# Reshaping a nanobody against a Bacteroides mobilization protein

The site on this Bacteroides mobilization protein poses a problem of mixed chemistry. Nonpolar side chains, which favor being covered, lie among charged and polar groups, which need new partners if a binder displaces their water. A nanobody has to accommodate both across a surface of helix, strand and loop.

Target sequence: MIVEGVTFNEERVRNMKKRDFINTHKNVFFLDRPPEEREKTLSSIYDDIASSGAARQKKDDCIL

Starting nanobody: QVQLVESGGGLVQAGGSLRLSCAASGRPVSDDNMGWFRQAPGKEREFVAVVYSIDGGTDYAHSVKGRFTISRDNAKNTVYLQMNSLKPEDTAVYYCAVALADSRGRPGWYWGQGTQVTVSS

The predicted pose of the binder on its target:
Amino acid sequence: MIVEGVTFNEERVRNMKKRDFINTHKNVFFLDRPPEEREKTLSSIYDDIASSGAARQKKDDCIL
Amino acid sequence: QVQLVESGGGLVQAGGSLRLSCAASGRPVSDDNMGWFRQAPGKEREFVAVVYSIDGGTDYAHSVKGRFTISRDNAKNTVYLQMNSLKPEDTAVYYCAVALADSRGRPGWYWGQGTQVTVSS
Repeated sequence: MIVEGVTFNEERVRNMKKRDFINTHKNVFFLDRPPEEREKTLSSIYDDIASSGAARQKKDDCIL
Repeated sequence: QVQLVESGGGLVQAGGSLRLSCAASGRPVSDDNMGWFRQAPGKEREFVAVVYSIDGGTDYAHSVKGRFTISRDNAKNTVYLQMNSLKPEDTAVYYCAVALADSRGRPGWYWGQGTQVTVSS
């Protein structure tokens, strides 16, 4: 997943707790923004990655 | 006080490879998120790669994903950037960086002196 020029490793993100993802990345990315906006953006990124993985896994289960 | 010393830059032809090193002192590299940034003439400094302290995971700028690899060697207290399939647009000063908070607790990057990478066509 590409967000603002960064390619995130989706499998790694799916294996992280949401809190750990936000706490780790809020000190690395989007530093030009207030802390609340950084966390909101990171929360959305996490949810989008998690949701895309769940949809793929659910689809694969239906095939079997 | 953390100190970062980059090395391994130089002149290379397009398609070539270089390995940059960042010798750190004052703090273990495993304690902090470590990264590489670069600045081409007339451009703003841009993110290249990061290795995370929490799990050793990595993220990359889209422009270098698949060509560059960040890694760390905790025993040598050193961070590396392996650069493959180099392009003229990769020409820049490359900075090693450590993610630290300033005196007010605001997150930011502390930079080394930089090492020049020049990719000729």

Every structure here is computed rather than measured, and every effect on binding is a judgment drawn from the modelled interface.

At the start, the binder's CDR2 loop faces the target's Arg12, Thr24, His25 and Val28, while CDR1 and CDR3 meet a target loop carrying Asn27, Val28 and Leu31. The binder's framework lies along the target's Gly5 to Thr7. Numbering runs sequentially along each chain, without an antibody scheme, and all mutations are in the binder.

Variant 1. Consider Tyr52Met + Ala101Leu + Arg104Tyr, which is predicted to improve binding. In CDR2, Met52 still rests against the target's Thr24, His25 and Val28, but gives up tyrosine's contact with Arg12 and hydrogen bond to His25. In CDR3, Leu101 grazes the target's Asn27, while position 104 makes no lasting contact before or after. The binder's Val50 and Asp59 also reach the target's Phe29. No single mutation can take the credit, and all three are carried forward.

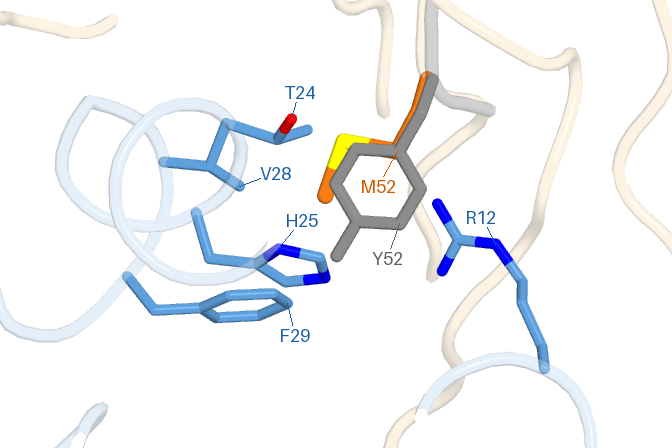
Tyr52Met near the target's Arg12, Thr24, His25 and Val28, with the old side chain gray, the new one orange and target residues blue. Only one of the repeated predictions is pictured each time, with dashes for its possible hydrogen bonds; the description keeps to bonds found in a majority of the models.

Variant 2. Relative to the best design so far, Asp55Glu + Ala99Ser greatly weakens the predicted association. Asp55 in CDR2 had formed a salt bridge with the target's Arg12, and Ala99 in CDR3 had brushed the target's Asn27. The variant cannot be placed reliably. Glutamate keeps the charge, so its extra length may be at fault, but so may the serine.

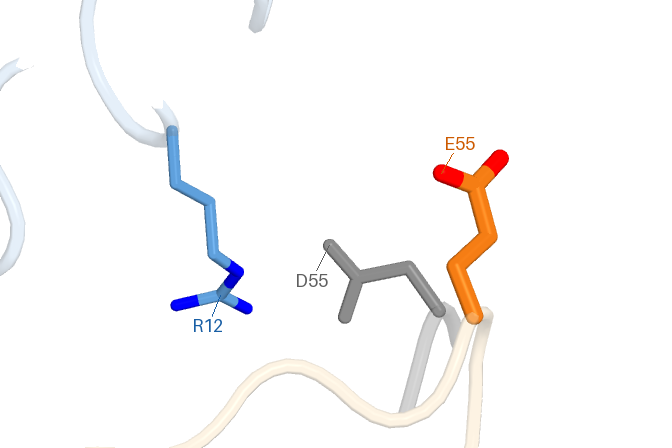
Asp55Glu beside the target's Arg12, laid onto the earlier design's pose.

Variant 3. Put simply, Met52Phe is expected to make this binder hold the target more tightly. Phenylalanine keeps methionine's contacts with the target's Thr24, His25 and Val28 and adds Arg12, suggesting that a flat ring fills this space better than a flexible chain. The binder's Asp59 loses its salt bridge to the target's Arg12 but regains contact with the target's Phe8 and Asn9 backbone. Phe52 is kept.

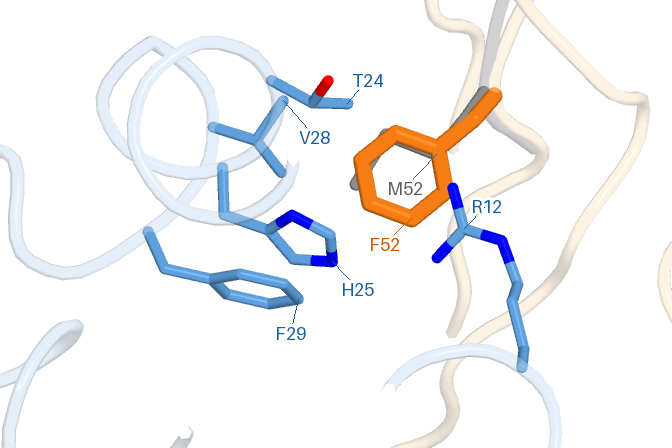
Met52Phe among the target's Arg12, Thr24, His25, Val28 and Phe29.

Variant 4. The Asp55Gly variant, modelled with the target, appears to be a much weaker binder. Glycine removes the side chain that lay against the target's Arg12 and paired with its charge, and no dependable pose remains. This lone mutation points to the salt bridge as an anchor, although glycine may also loosen the loop.

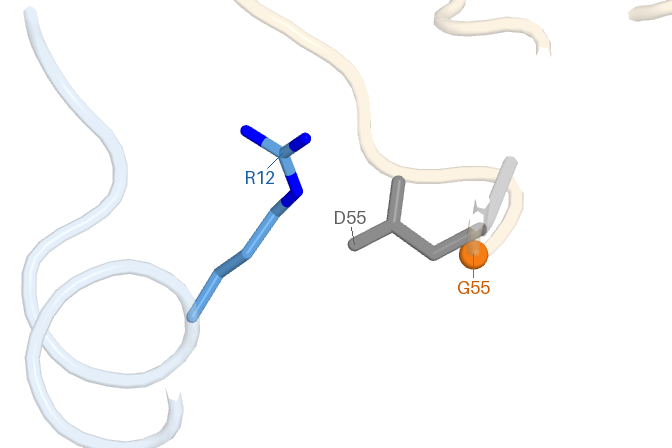
Asp55Gly and the target's Arg12, overlaid on the earlier design's pose.

Variant 5. Consider Phe52Val + Asp55Asn, which is predicted to worsen binding sharply. The complex is too uncertain for new contacts to be read. Valine is probably too short to span the target's Arg12, Thr24, His25 and Val28 as the ring did, and asparagine lacks the charge for a salt bridge. Either loss could account for the result.

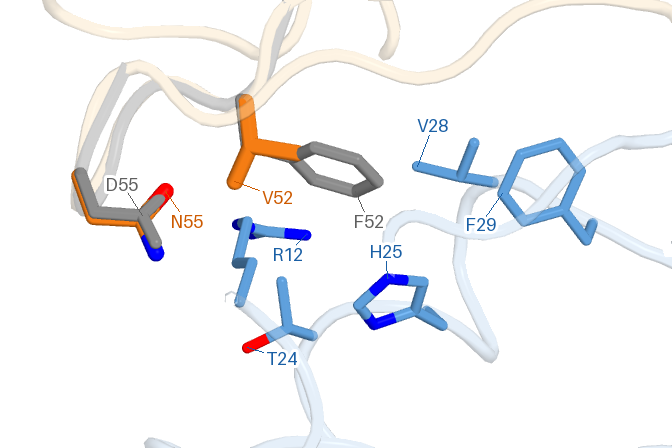
Phe52Val + Asp55Asn on the earlier design's pose, with the target's Arg12, Thr24, His25 and Val28.

Variant 6. Compared with the best design so far, Asn33Trp + Ile54Val + Asp59Asn greatly weakens the computed association. Asn33 in CDR1 had touched the target's Val28, and Ile54 in CDR2 had skimmed its Arg12 and Thr24. Asp59 had hydrogen-bonded to the target's His25 and Asn9 backbone. Crowding by tryptophan is plausible, but with no trustworthy pose and three mutations, the cause stays open.

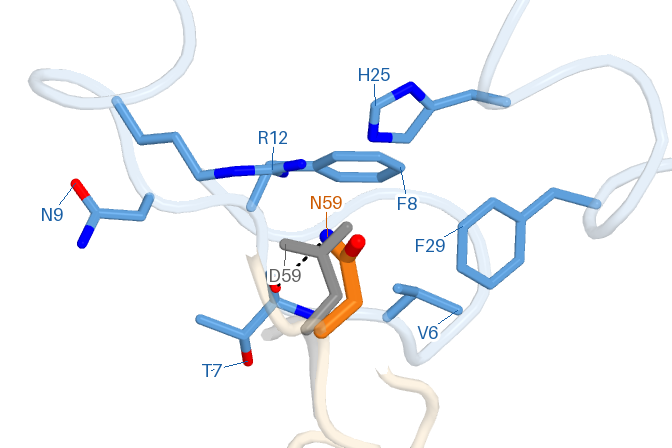
Asp59Asn near the target's Phe8, Asn9, Arg12, His25 and Phe29.

Variant 7. In short, Pro107Leu is expected to make the binder hold on far less tightly. Pro107 in CDR3 lies against the target's Asn27 and Leu31. Leucine keeps only the Asn27 contact, although the binder's Trp109 now reaches that target leucine. Nonpolar character alone seems insufficient here, perhaps because proline's ring also sets the shape of the loop.

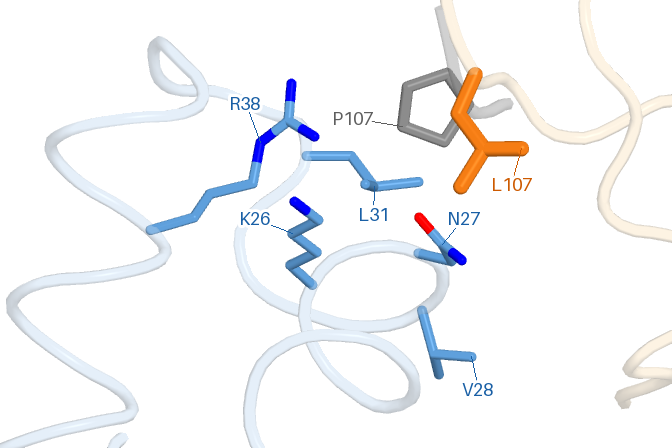
Pro107Leu beside the target's Asn27, Leu31 and Arg38.

Variant 8. Modelled in the complex, the Pro107Ser variant looks like a weaker binder. Serine preserves contact with the target's Asn27 and Leu31 and even adds a hydrogen bond to Asn27. The contacts therefore do not explain the loss, which is smaller than with leucine and may again reflect the missing rigidity of proline.

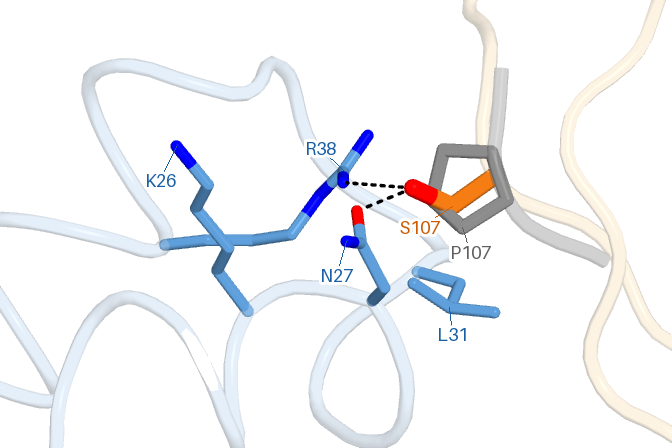
Pro107Ser with the target's Lys26, Asn27, Leu31 and Arg38.

Variant 9. Consider Ile54Phe + Asp59Thr, which is predicted to improve binding. Where isoleucine hardly reached the target, Phe54 lies across its Met16, Asp20 and Thr24. Thr59 gives up aspartate's hydrogen bonds and its contact with the target's Phe8, but stays against the target's Phe29, which the binder's Phe52 now also meets. Broader packing may outweigh the lost polar bonds, though neither mutation is tested alone. Both are carried forward.

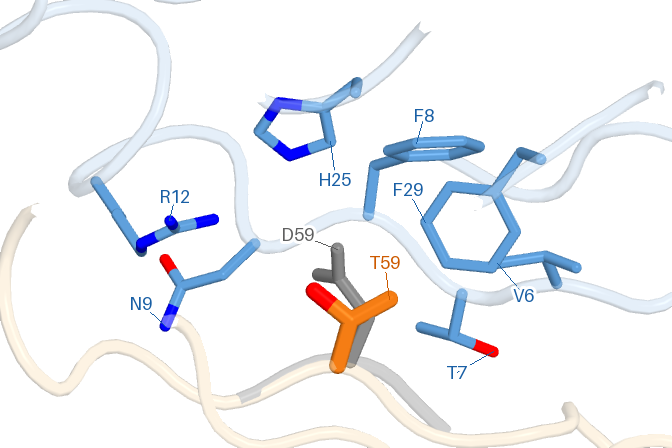
Asp59Thr near the target's Phe8, Asn9, His25 and Phe29.

Variant 10. Relative to the best design so far, Asp55Arg severely weakens the predicted association. The salt bridge to the target's Arg12 disappears, the new arginine finds no stable partner, and the binder adopts a different pose. Repulsion between two positive side chains is the likely reason.

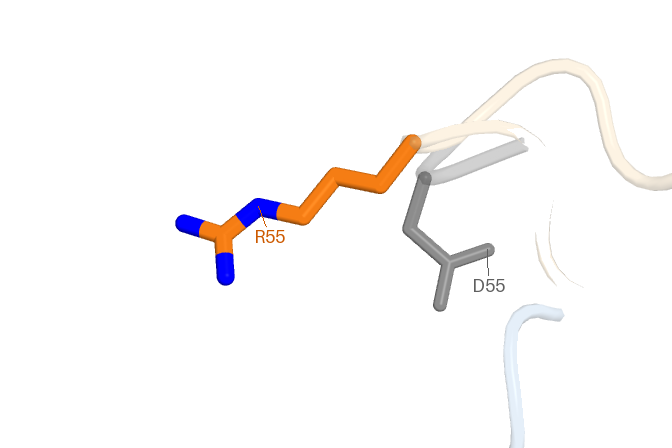
Asp55Arg, with the old binder laid onto the new pose and no target residue near enough to draw.

Variant 11. Put simply, Asp55Phe + Ala99Ile + Leu101Met is expected to loosen the binder's hold greatly. No clear binding arrangement emerges. Phenylalanine cannot replace the charge pairing with the target's Arg12, which fits the earlier results at binder position 55. The two CDR3 mutations, at positions that had touched the target's Asn27, may contribute too.

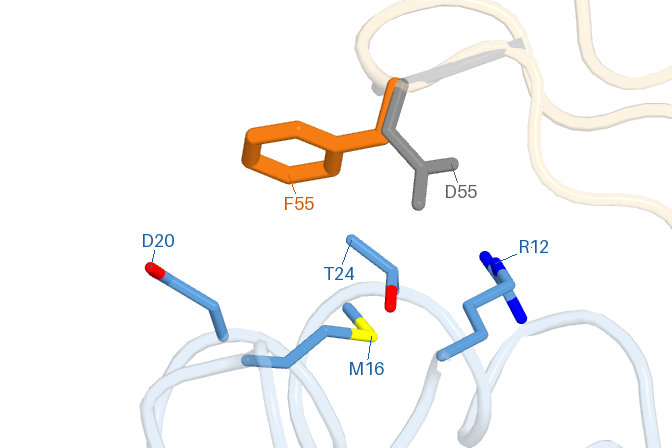
Asp55Phe on the earlier design's pose, with the target's Arg12, Met16, Asp20 and Thr24.

Variant 12. The Phe54Lys variant, as modelled, seems a far weaker binder. The ring that covered the target's Met16, Asp20 and Thr24 is gone, and the binder's placement becomes uncertain. Lysine could in principle pair with the target's Asp20, but this patch appears to prefer a broad nonpolar face to a flexible, charged chain.

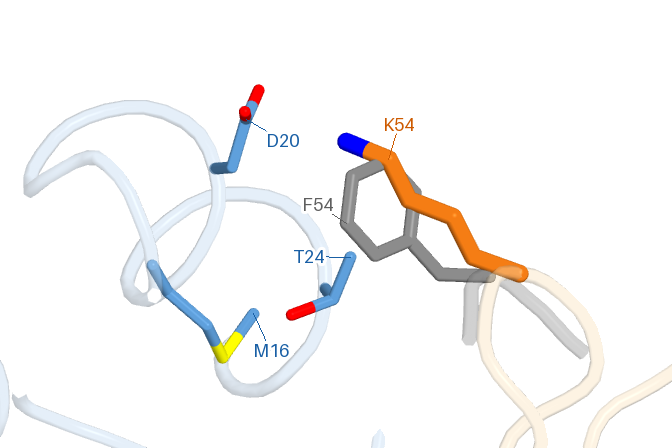
Phe54Lys overlaid on the earlier design's pose, beside the target's Met16, Asp20 and Thr24.

Variant 13. Consider Asp55Leu + Thr59Ser + Pro107Lys, which is predicted to make binding much worse. With no reliable pose, only the old contacts offer clues. Leucine removes the charge facing the target's Arg12, serine trims the side chain on its Phe29, and lysine brings a positive charge near its Arg38. Their separate effects cannot be told apart.

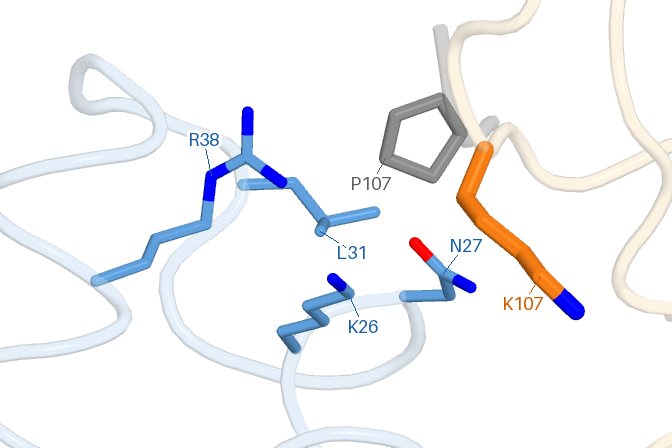
Pro107Lys on the earlier design's pose, with the target's Lys26, Asn27, Leu31 and Arg38.

Variant 14. Against the best design so far, Phe52Asn greatly weakens the computed association. Phe52 had nestled among the target's Arg12, His25, Val28 and Phe29, and without it the binder has no convincing placement. A small polar amide probably leaves this central space underfilled.

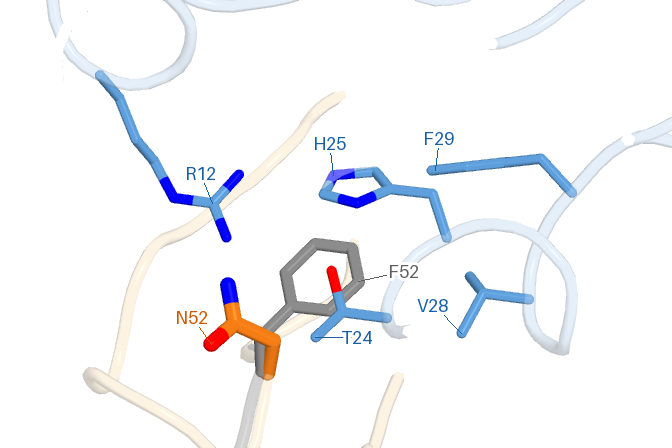
Phe52Asn laid onto the earlier design's pose, among the target's Arg12, His25, Val28 and Phe29.

Variant 15. In plain terms, Phe52Tyr + Thr59Asp is expected to make the binder stick much less tightly. Both restored starting residues hydrogen-bond to the target's His25, and Asp59 again bonds to the target's Asn9 backbone and Arg12. However, neither touches the target's Phe29, and the binder's Phe54 and Leu101 slip off the target's Thr24 and Asn27, respectively. The added polar bonds may not repay the lost packing and the cost of shedding water.

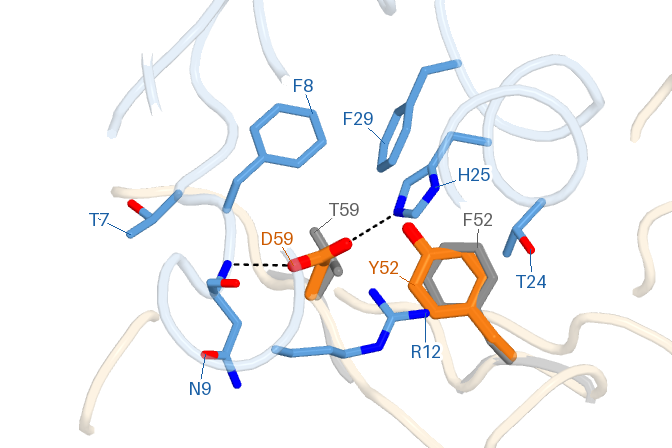
Phe52Tyr + Thr59Asp with the target's Asn9, Arg12, Thr24, His25 and Phe29.

Variant 16. The Pro107Asp variant, modelled with the target, appears to bind more weakly. Aspartate stays against the target's Asn27 and forms a salt bridge with its Arg38, but no longer touches its Leu31. The target's Asn27 also gains a hydrogen bond from the binder's Asn33 and loses contact with the binder's Leu101. As with serine, a new polar bond seems not to replace proline's shape.

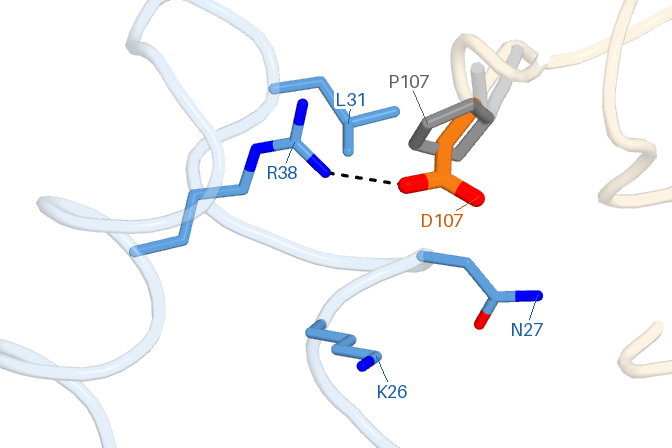
Pro107Asp beside the target's Lys26, Asn27, Leu31 and Arg38.

Variant 17. Consider Phe52Tyr + Asp55Asn + Gly57Leu, which is predicted to worsen binding greatly. All three CDR2 positions had bordered the target's Arg12, Gly57 only lightly, and the new complex is poorly defined. Removing a negative charge while adding bulk around that arginine could be the cause, though no one mutation can be blamed.

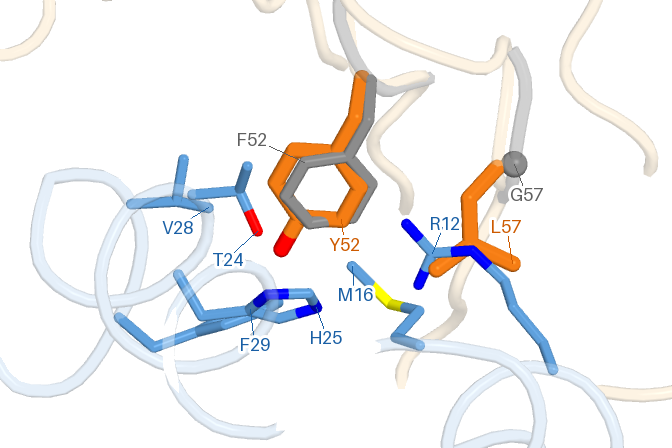
Phe52Tyr + Gly57Leu on the earlier design's pose, near the target's Arg12, Met16, His25 and Phe29.

Variant 18. Relative to the best design so far, Gly57Asn sharply weakens the predicted association. Asparagine leans on the target's Arg12 and hydrogen-bonds to it, where glycine only brushed it. Meanwhile, the binder's Phe52 loses the target's Arg12 and Phe29, and Leu101 loses the target's Asn27. Glycine may be valuable because it leaves room for its neighbors to settle.

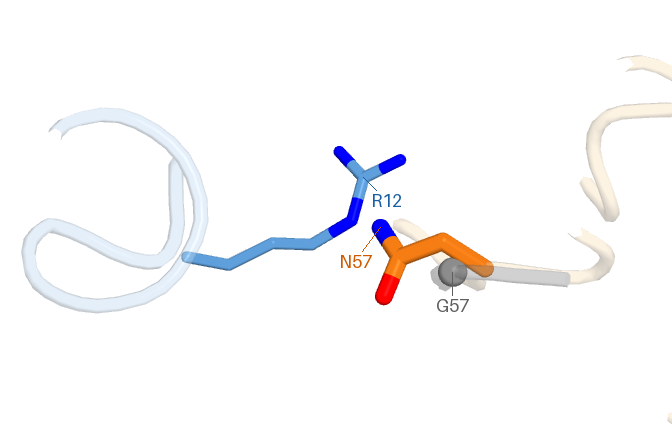
Gly57Asn next to the target's Arg12.

Variant 19. Put simply, Asn33Tyr is expected to make the binder hold far less tightly. Tyrosine touches the target's Val28, as asparagine did, and gains no new partner. Elsewhere, the binder's Phe52, Phe54 and Leu101 lose the target's Phe29, Asp20 and Asn27, respectively. The larger CDR1 side chain may nudge the other loops out of place.

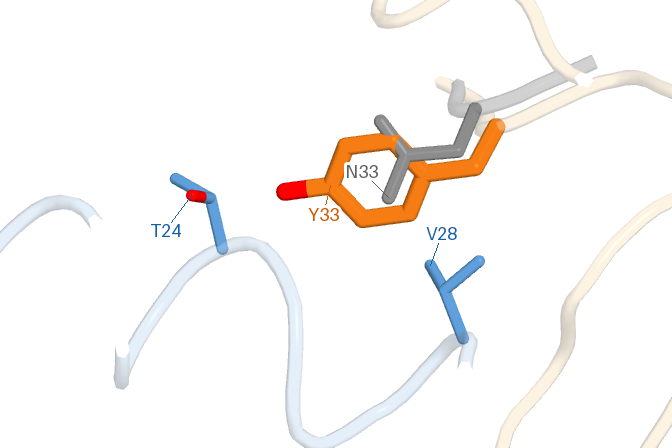
Asn33Tyr with the target's Thr24 and Val28.

The best design overall is variant 9, which carries Tyr52Phe + Ile54Phe + Asp59Thr + Ala101Leu + Arg104Tyr relative to the start. It is predicted to bind far better than the starting nanobody, and its interface is modelled with confidence.

Final sequence: QVQLVESGGGLVQAGGSLRLSCAASGRPVSDDNMGWFRQAPGKEREFVAVVFSFDGGTTYAHSVKGRFTISRDNAKNTVYLQMNSLKPEDTAVYYCAVALLDSYGRPGWYWGQGTQVTVSS

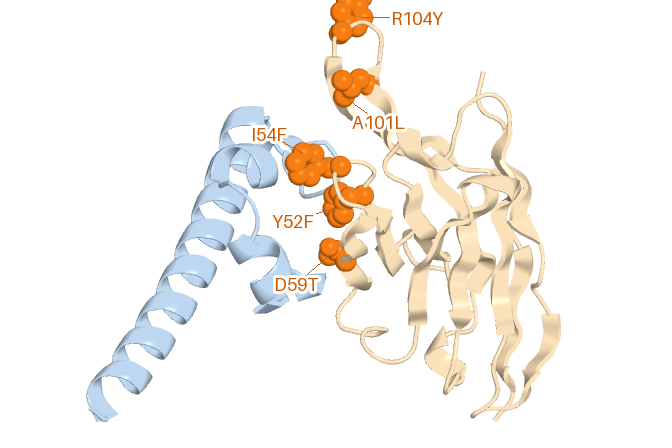
The whole final complex, with the target pale blue, the binder pale orange and side chains that differ from the start as orange spheres.

For this target, the predictions favor an interface centered on CDR2. They favor phenylalanine at binder position 52, among the target's Arg12, His25, Val28 and Phe29, and another at 54, over the target's Met16, Asp20 and Thr24. Aspartate at 55 supplies the charge partner for the target's Arg12, and every variant that replaces it fares far worse. Glycine suits position 57, and threonine at 59 covers the target's Phe29, although its own benefit is not isolated.

Around that center, the predictions favor proline at binder position 107, against the target's Asn27, Leu31 and Arg38, and a modest side chain such as asparagine at 33. The binder's Phe47, Val50, Tyr60, His62, Lys65 and Trp109 also make contact but are never varied, and the individual value of Leu101 and Tyr104 is unknown. The changes to avoid are a small polar residue at 52, a positive charge at 54, loss of the acid at 55, and added bulk at 33 or 57. An extra hydrogen bond or salt bridge is not expected to help when it costs close packing or the shape of a loop.